User: The target is a ChsH2 C-terminal OB-fold domain-containing protein from Pseudoteredinibacter, possibly just one domain of it: MVGQSINGHGPWAEYQQRLNAGQFCIQQGGNGDYFFYPRVNVPAQGGTDWQWVEASGRASIYSLSRIPQRPERGGDYYVAIVELAEGPRLMSQLRLNLDAQPQIGDSVLAIIEQKEDADALLVFQHGEVA

The starting design is a 94-residue minibinder: GELVLETELNVEFIVDGKDYSIEVEVELEIDEDDALYDKEEFLRTMMEAFEEKAKYKLEKLKDIELSEEQLEEILSMFDEPIQMIFDEFMKSLQ

Modelled complex:
């Protein structure tokens, strides 16, 4: 669920606003731990002692899947669970350059795909950027 | 035609203070209508496929002897990643 919250406000909406503005932000609790996906309370500890921080965008592939999809819906695509340098893991689509052969453990970089009439999408790039 | 789901998962664990990892690769040929008809059975099929491959990989590790409790703990580490992949695949069918 992207950017939705009760009353249209909250951590998801704030995350999406920052992403639309070109910033990939994650939350850091007062204890110094990072967490993602956006939420009101610090995981396990509870409470609202956290702040937005801009993530480095550096991550590594933790898992890799080729998801089958009918050709009329766009065909097969790749997703990965990535582990951010800051620690949190998240699932994202994977963008590949020509001749890229992704493997678990490979480095990837966050890319924000801006869209004219829609919310920006966070993806991760593998391989050489043309 | 038929759909093919291909997934690689890496699982890291510690036994007796030593670090280990296994990489499990599963390829499933899927009838789209069957998967949509019984989603719980399809998820079970995914879990079983990964469990079978994981047990095979663990059996090949040298210098390690796992209790039944340790084996169960390691196998449970696949639950969340597989659920995430399953959810993504089900969305792709919609």

Where do they meet?

Expert: The binder's first strand pairs with the target strand running from Y62 to I67, with binder L3 and L5 against target P68 just beyond it. The binder's third helix covers target I67, Y77, V79, I81 and M91, while binder E6 and E32 form salt bridges with target R66 and R70. All structures and binding effects here are model predictions, and experiments might show something different.

User: Binder E32, in helix 1, pairs with target R70, and S92, in helix 3, rests on target Y77. Is the E32V, S92L mutant a gain or a loss?

Expert: A predicted loss, so the starting design remains the incumbent, the best so far and the base for further edits. V32 makes no steady contact, while L92 touches target I67 and Y77. Binder L5 loses target P68, and E88 loses target I67. The added hydrophobic contact may not repay these losses and the missing salt bridge.

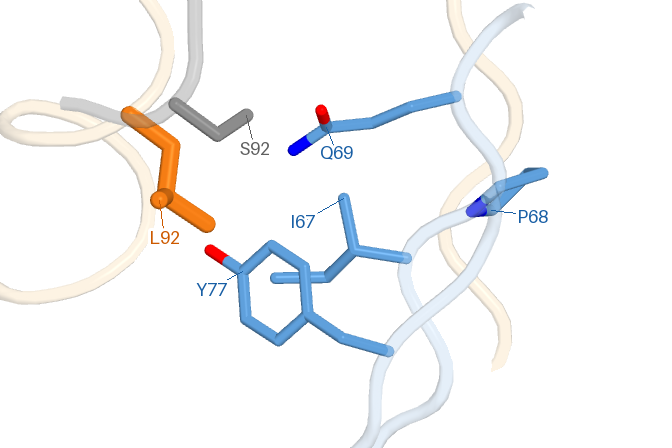
S92L beside target I67, P68 and Y77, with the old side chain gray, the new one orange and target residues blue. These views use one predicted model apiece and draw its polar contacts as dashes; some don't hold up in repeat predictions, and the text doesn't count them.

User: Binder E88, in helix 3, lies against target I67 and V79 and hydrogen-bonds to Y77. The binder's terminal Q94 has a backbone hydrogen bond to target R73. How does E88D with Q94H compare with the incumbent?

Expert: Its predicted affinity falls far short, and no reliable bound structure emerges. Aspartate keeps the charge but is one carbon shorter, so it may fail to reach target Y77, though Q94H could also contribute.

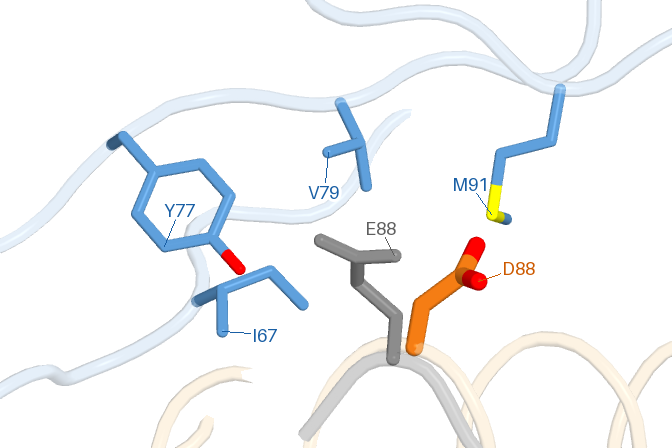
E88D laid onto the incumbent's pose, with target I67, Y77, V79 and M91.

User: Binder L3, in strand 1, touches target P68, and M84, in helix 3, touches target I81 and M91. Do L3E and M84I strengthen binding?

Expert: No, modelled binding gets weaker. E3 still meets target P68 but sits near the like charge of target D76, and I84 keeps only target M91. Repulsion and reduced packing plausibly outweigh the new contacts elsewhere, including a salt bridge from binder E12 to target R89.

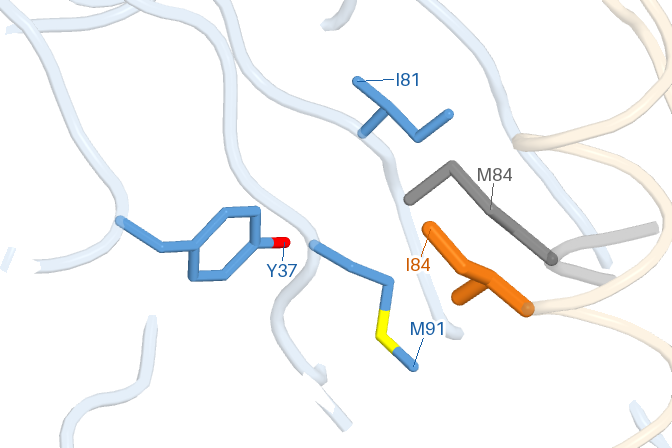
M84I with target Y37, I81 and M91.

User: Weaker or stronger: the binder with L3Y and S92L, replacing the residues on target P68 and Y77?

Expert: Much weaker, by prediction. The mutant cannot be placed with confidence, so contacts offer no explanation. Both side chains grow, and crowding is one possibility.

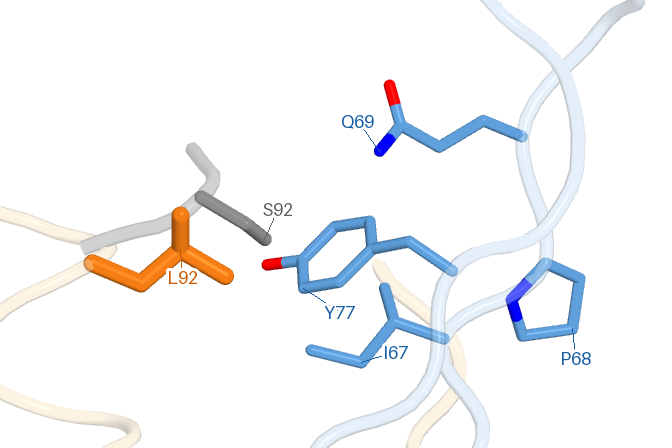
S92L with target I67, P68, Q69 and Y77.

User: L3A and S92G shrink those same residues on target P68 and Y77. Keep, cut or indifferent?

Expert: Cut; computed binding worsens. A3 still touches target P68, but G92 has no steady contact, and binder E32 loses its salt bridge to target R70. Alanine offers less hydrophobic surface and glycine tends to loosen helices, so either could hurt.

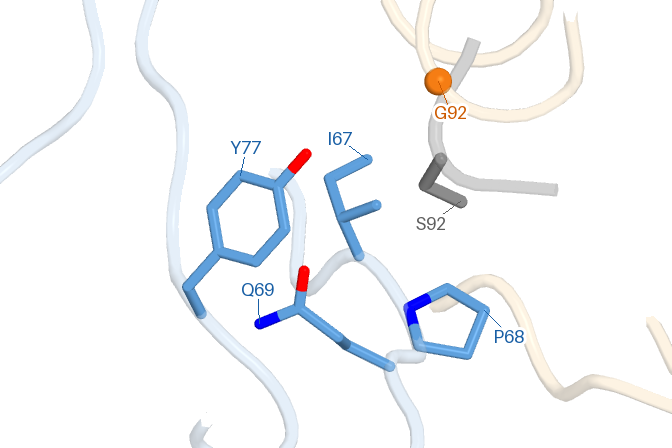
S92G with target I67, P68, Q69 and Y77.

User: Binder E6, in strand 1, holds target R66 through backbone pairing, packing and a salt bridge. L93, in helix 3, has no steady contact. Is E6Y with L93Y a gain or a loss?

Expert: A predicted wash, so the incumbent stays. Y6 gives up the salt bridge but keeps the packing and backbone bond, and Y93 only grazes target P68 and Q69. This suggests the charge at position 6 is dispensable while the strands stay paired.

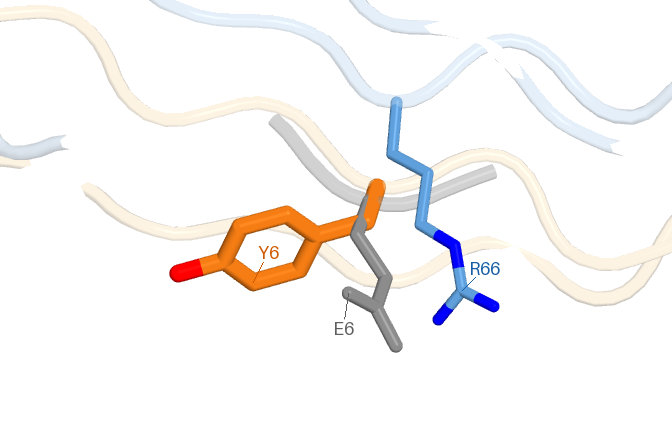
E6Y beside target R66.

User: Binder L9, in strand 1, sits against target S63, and E88 against target I67, Y77 and V79. How does L9E with E88D compare?

Expert: It falls far below the incumbent in predicted affinity, with no dependable pose. Both mutants containing E88D fare very poorly, which casts suspicion on the shorter side chain. However, putting a charge in place of hydrophobic L9 could be damaging by itself.

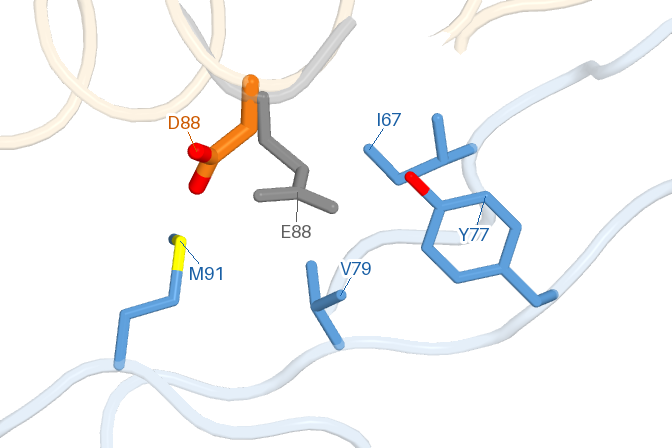
E88D overlaid on the incumbent's pose, among target I67, Y77, V79 and M91.

User: Binder V4, in strand 1, brushes target R66 and P68, and E32 pairs with target R70. Do V4E and E32W strengthen binding?

Expert: No, binding is expected to weaken. E4 stays at the margin and forms no salt bridge with target R66. W32 leans on target R70, but that packing may be a poor substitute for an opposite charge.

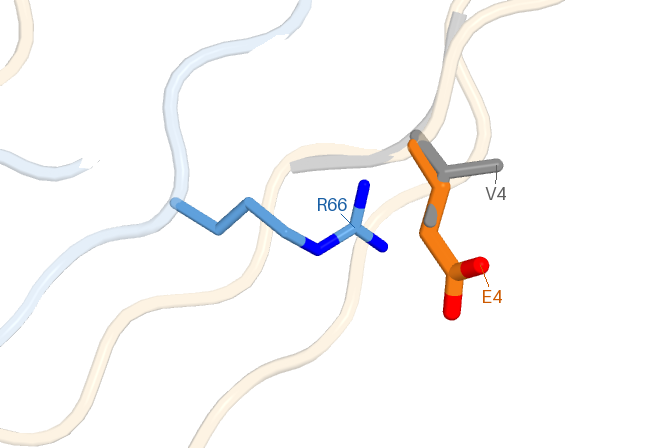
V4E beside target R66.

User: Binder L3 touches target P68, while L93 has no steady partner. Weaker or stronger with L3T and L93Y?

Expert: Weaker in the prediction, with a placement too uncertain to read contacts from. L93Y appears tolerated alongside E6Y, so the smaller, more polar threonine at position 3 is the likelier cause.

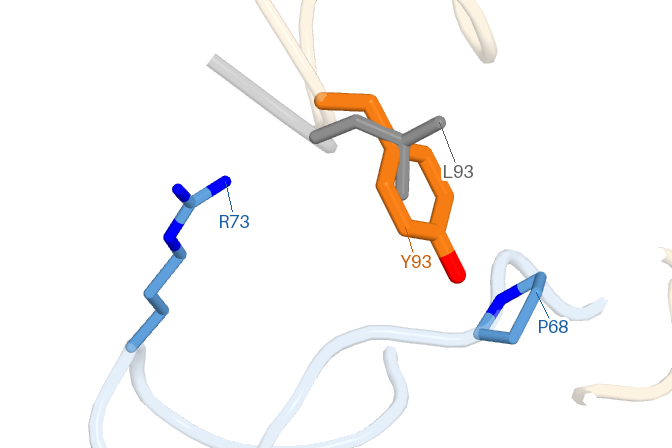
L93Y with target P68 and R73.

User: In strand 1, binder E8 and N10 make backbone hydrogen bonds to target L64 and Y62 respectively, and both touch target I104. What is your call on E8K with N10Q?

Expert: Keep; predicted binding improves, and this mutant becomes the incumbent. K8 retains the old contacts and adds a backbone hydrogen bond to target S63. Q10 stays on target I104 but loses the bond to Y62. The strand may sit better, or the charge reversal may help, but neither edit can be credited alone.

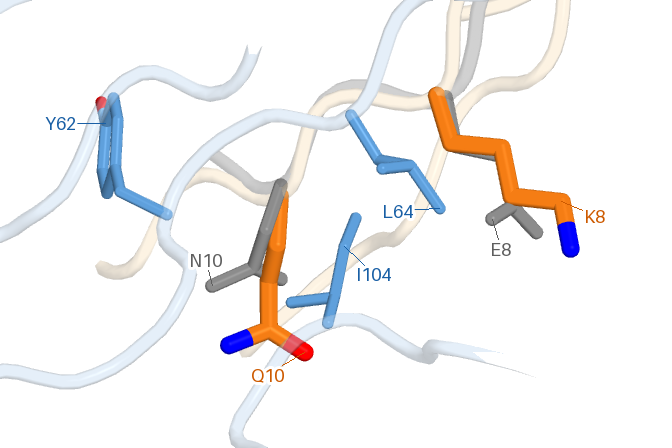
E8K and N10Q with target Y62, L64 and I104.

User: Binder L5, in strand 1, covers target I67 and P68, and E32 now only skims target R70. Is L5E with E32D a gain or a loss?

Expert: A computed loss. D32 makes a salt bridge with target R70, but E5 loses target I67, and binder K8 loses its bond to target S63. Placing a charge on that hydrophobic patch probably costs more than the bridge returns.

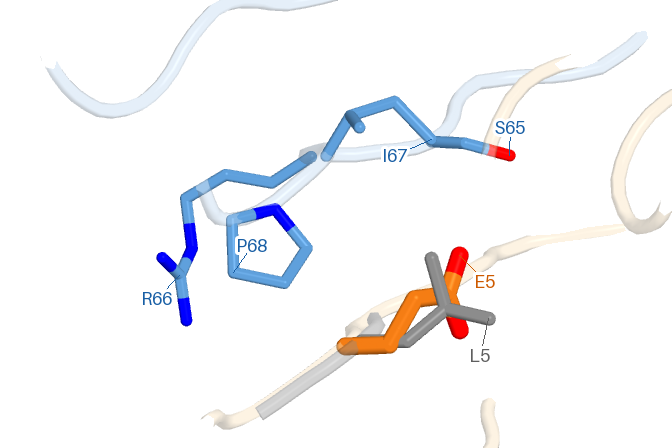
L5E with target S65, R66, I67 and P68.

User: Binder K57, in helix 2, has no steady contact, and P81, in helix 3, hardly reaches target Y62 and I81. How does K57E with P81Q compare?

Expert: It outperforms the incumbent in modelled affinity, so both edits carry forward. Q81 hydrogen-bonds to target S63 and rests against target I81, while E57 makes no steady contact. Binder E6 and Q10 gain hydrogen bonds to target S65 and Y62, though E6 loses its salt bridge. Glutamine's reach and the removal of a helical proline are plausible reasons, but an indirect effect of K57E remains possible.

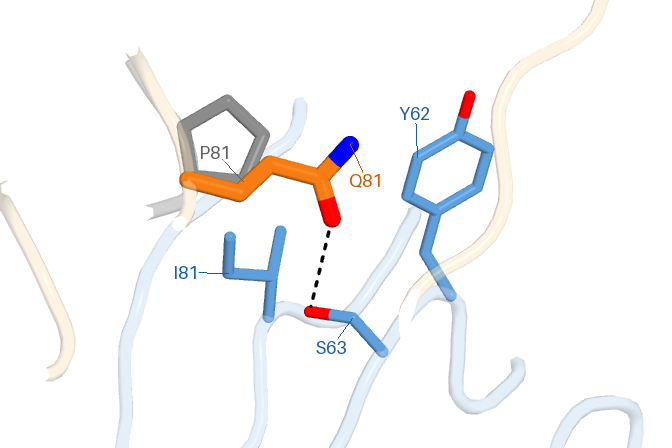
P81Q with target Y62, S63 and I81.

User: Binder L3 and L5 share target P68, and L5 also covers target I67. Do L3M and L5R strengthen binding?

Expert: No, predicted binding gets much weaker. Both new residues touch target P68, but R5 misses target I67. Binder E6 regains its salt bridge while losing its bond to target S65. Either charge at position 5 loses the same hydrophobic contact, suggesting that this spot needs a nonpolar side chain.

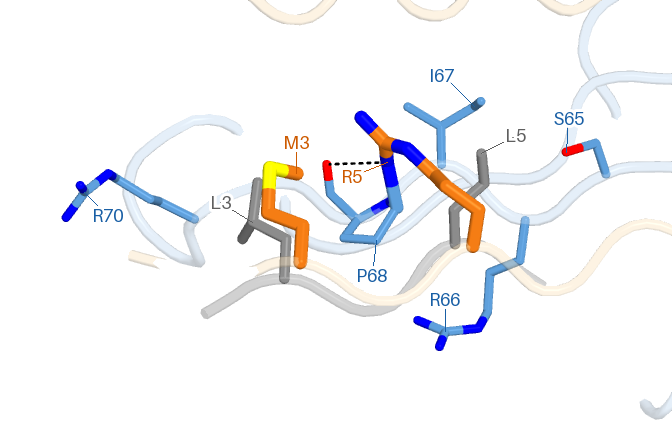
L5R and L3M with target S65, R66, I67, P68 and R70.

User: Binder V4 grazes target R66 and P68, and M84 lies on target I81 and M91. Weaker or stronger with V4H and M84L?

Expert: Neither, as modelled, and the incumbent stays. H4 remains peripheral, and L84 keeps only target M91. Isoleucine at 84 also drops target I81, so that lost contact alone probably does not explain the setback with L3E and M84I.

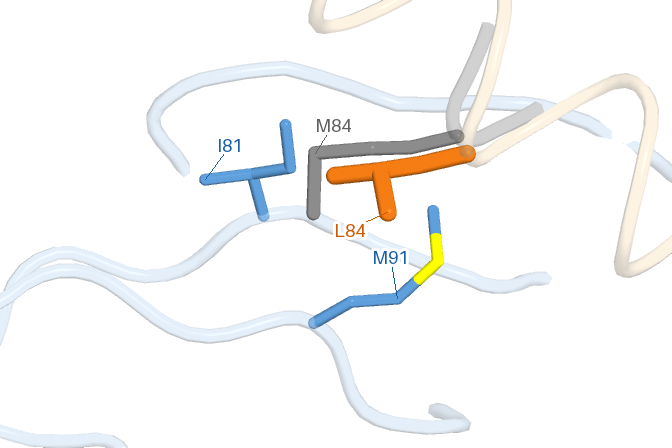
M84L with target I81 and M91.

User: In helix 3, binder E88 contacts target I67, Y77 and V79, and F89 rests on target P68. Keep, cut or indifferent for E88G with F89E?

Expert: Cut; expected binding worsens sharply. Neither new residue holds a steady contact, the binder shifts, and its first strand loses contacts with target I67, Q103 and I104. This pair of helix positions seems to anchor the wider interface.

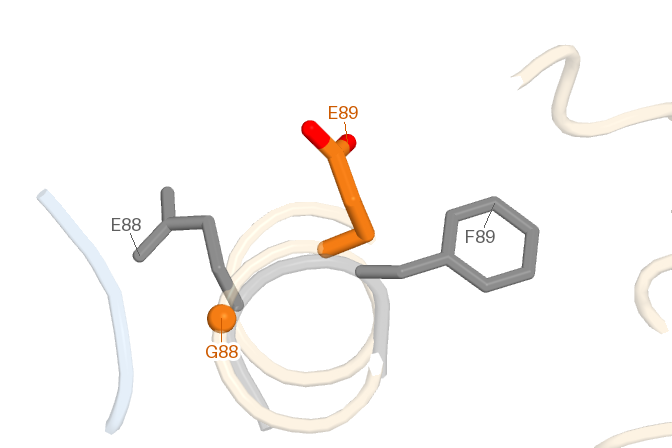
E88G and F89E, with the old binder laid onto the new pose and no target residue near enough to draw.

User: E88V and F89W replace the same residues, which cover target I67, Y77, V79 and P68. Gain or loss?

Expert: A predicted loss. V88 touches only target M91, while W89 spans target I67 and P68. Valine, like aspartate and glycine, lacks glutamate's reach, and the larger ring next door apparently cannot make up for the lost packing and hydrogen bond to target Y77.

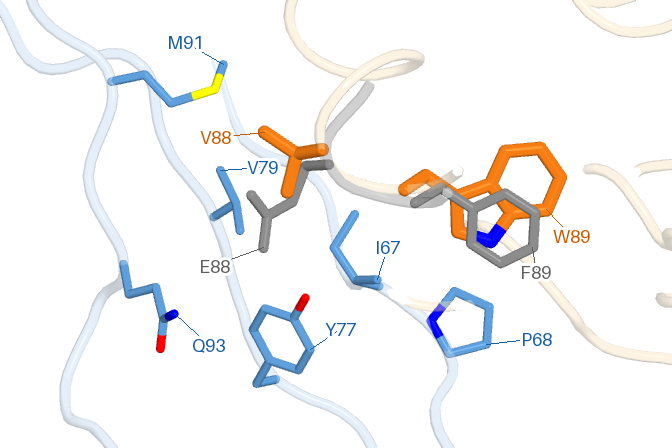
E88V and F89W with target I67, P68, Y77, V79 and M91.

User: In strand 1, binder K8 pairs with the backbone of target L64, hydrogen-bonds to target Q103 and touches target I104. Binder E12 has a salt bridge with target R89. How does K8R with E12P compare?

Expert: It falls short of the incumbent in computed affinity. R8 loses the bond to target Q103 but keeps the rest, and P12 trades the salt bridge for contact with target Y62. Proline lacks a backbone amide hydrogen and may disturb the strand.

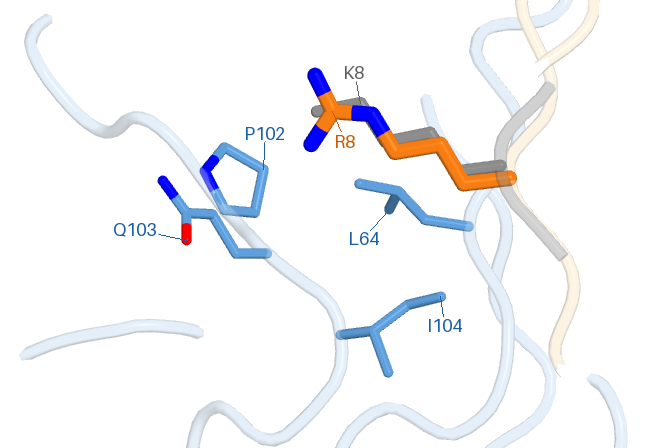
K8R with target L64, P102, Q103 and I104.

User: Binder E12 pairs with target R89, and E23, in strand 2, touches target I104. Do E12A and E23V strengthen binding?

Expert: Yes, predicted binding strengthens, and both edits are kept. A12 only brushes target Y62, and V23 stays on target I104. Binder Q10 and S92 gain backbone hydrogen bonds to target S63 and R73. Valine plausibly suits both a strand and a hydrophobic neighbor. The links to target R89 and Q103 vanish here too, so their loss alone is unlikely to explain the previous mutant.

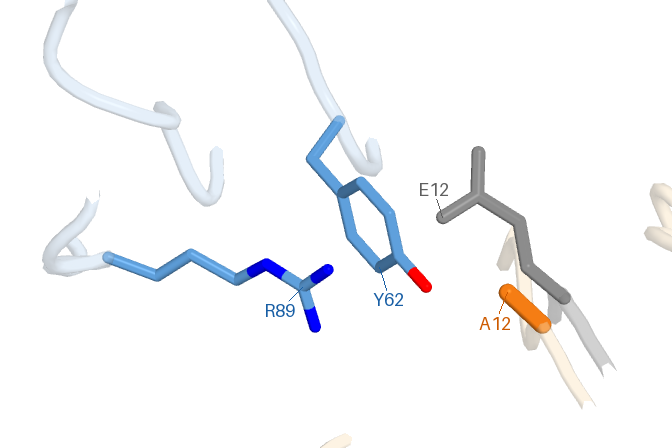
E12A with target Y62 and R89.

User: Which design comes out best overall?

Expert: The one carrying E8K, N10Q, E12A, E23V, K57E and P81Q, which is predicted to bind far better than the start: GELVLETKLQVAFIVDGKDYSIVVEVELEIDEDDALYDKEEFLRTMMEAFEEKAKYELEKLKDIELSEEQLEEILSMFDEQIQMIFDEFMKSLQ

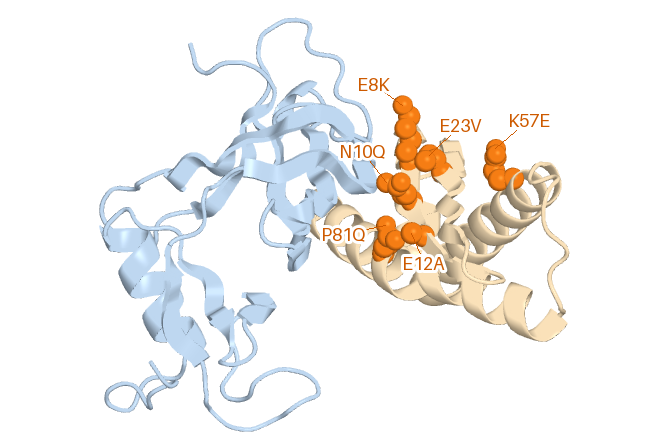
The whole final complex, with the target pale blue, the binder pale orange and side chains that differ from the start as orange spheres.

User: What does this target want from a binder?

Expert: The predictions favor a strand paired with the target's backbone at L64 and R66, supported by a helix over the neighboring hydrophobic surface. Since the edits come in pairs, preferences at single positions are inferences.

On the binder's strands, they favor leucines at 3 and 5 over target P68 and I67, and K8, Q10 and V23 around target I104. In helix 3, they favor Q81 bonding to target S63, methionine or leucine at 84 on target M91, and F89 on target P68. Position 88 appears to need glutamate, long enough to lie across target I67 and V79 and hydrogen-bond to Y77. An acidic residue at binder position 32 seems worth keeping near target R70, whereas the salt bridges to target R66 and R89 look expendable.

The predictions argue against charges at binder positions 3, 5, 9 and 89, shorter side chains at 88, proline at 12, and leucine or glycine in place of S92.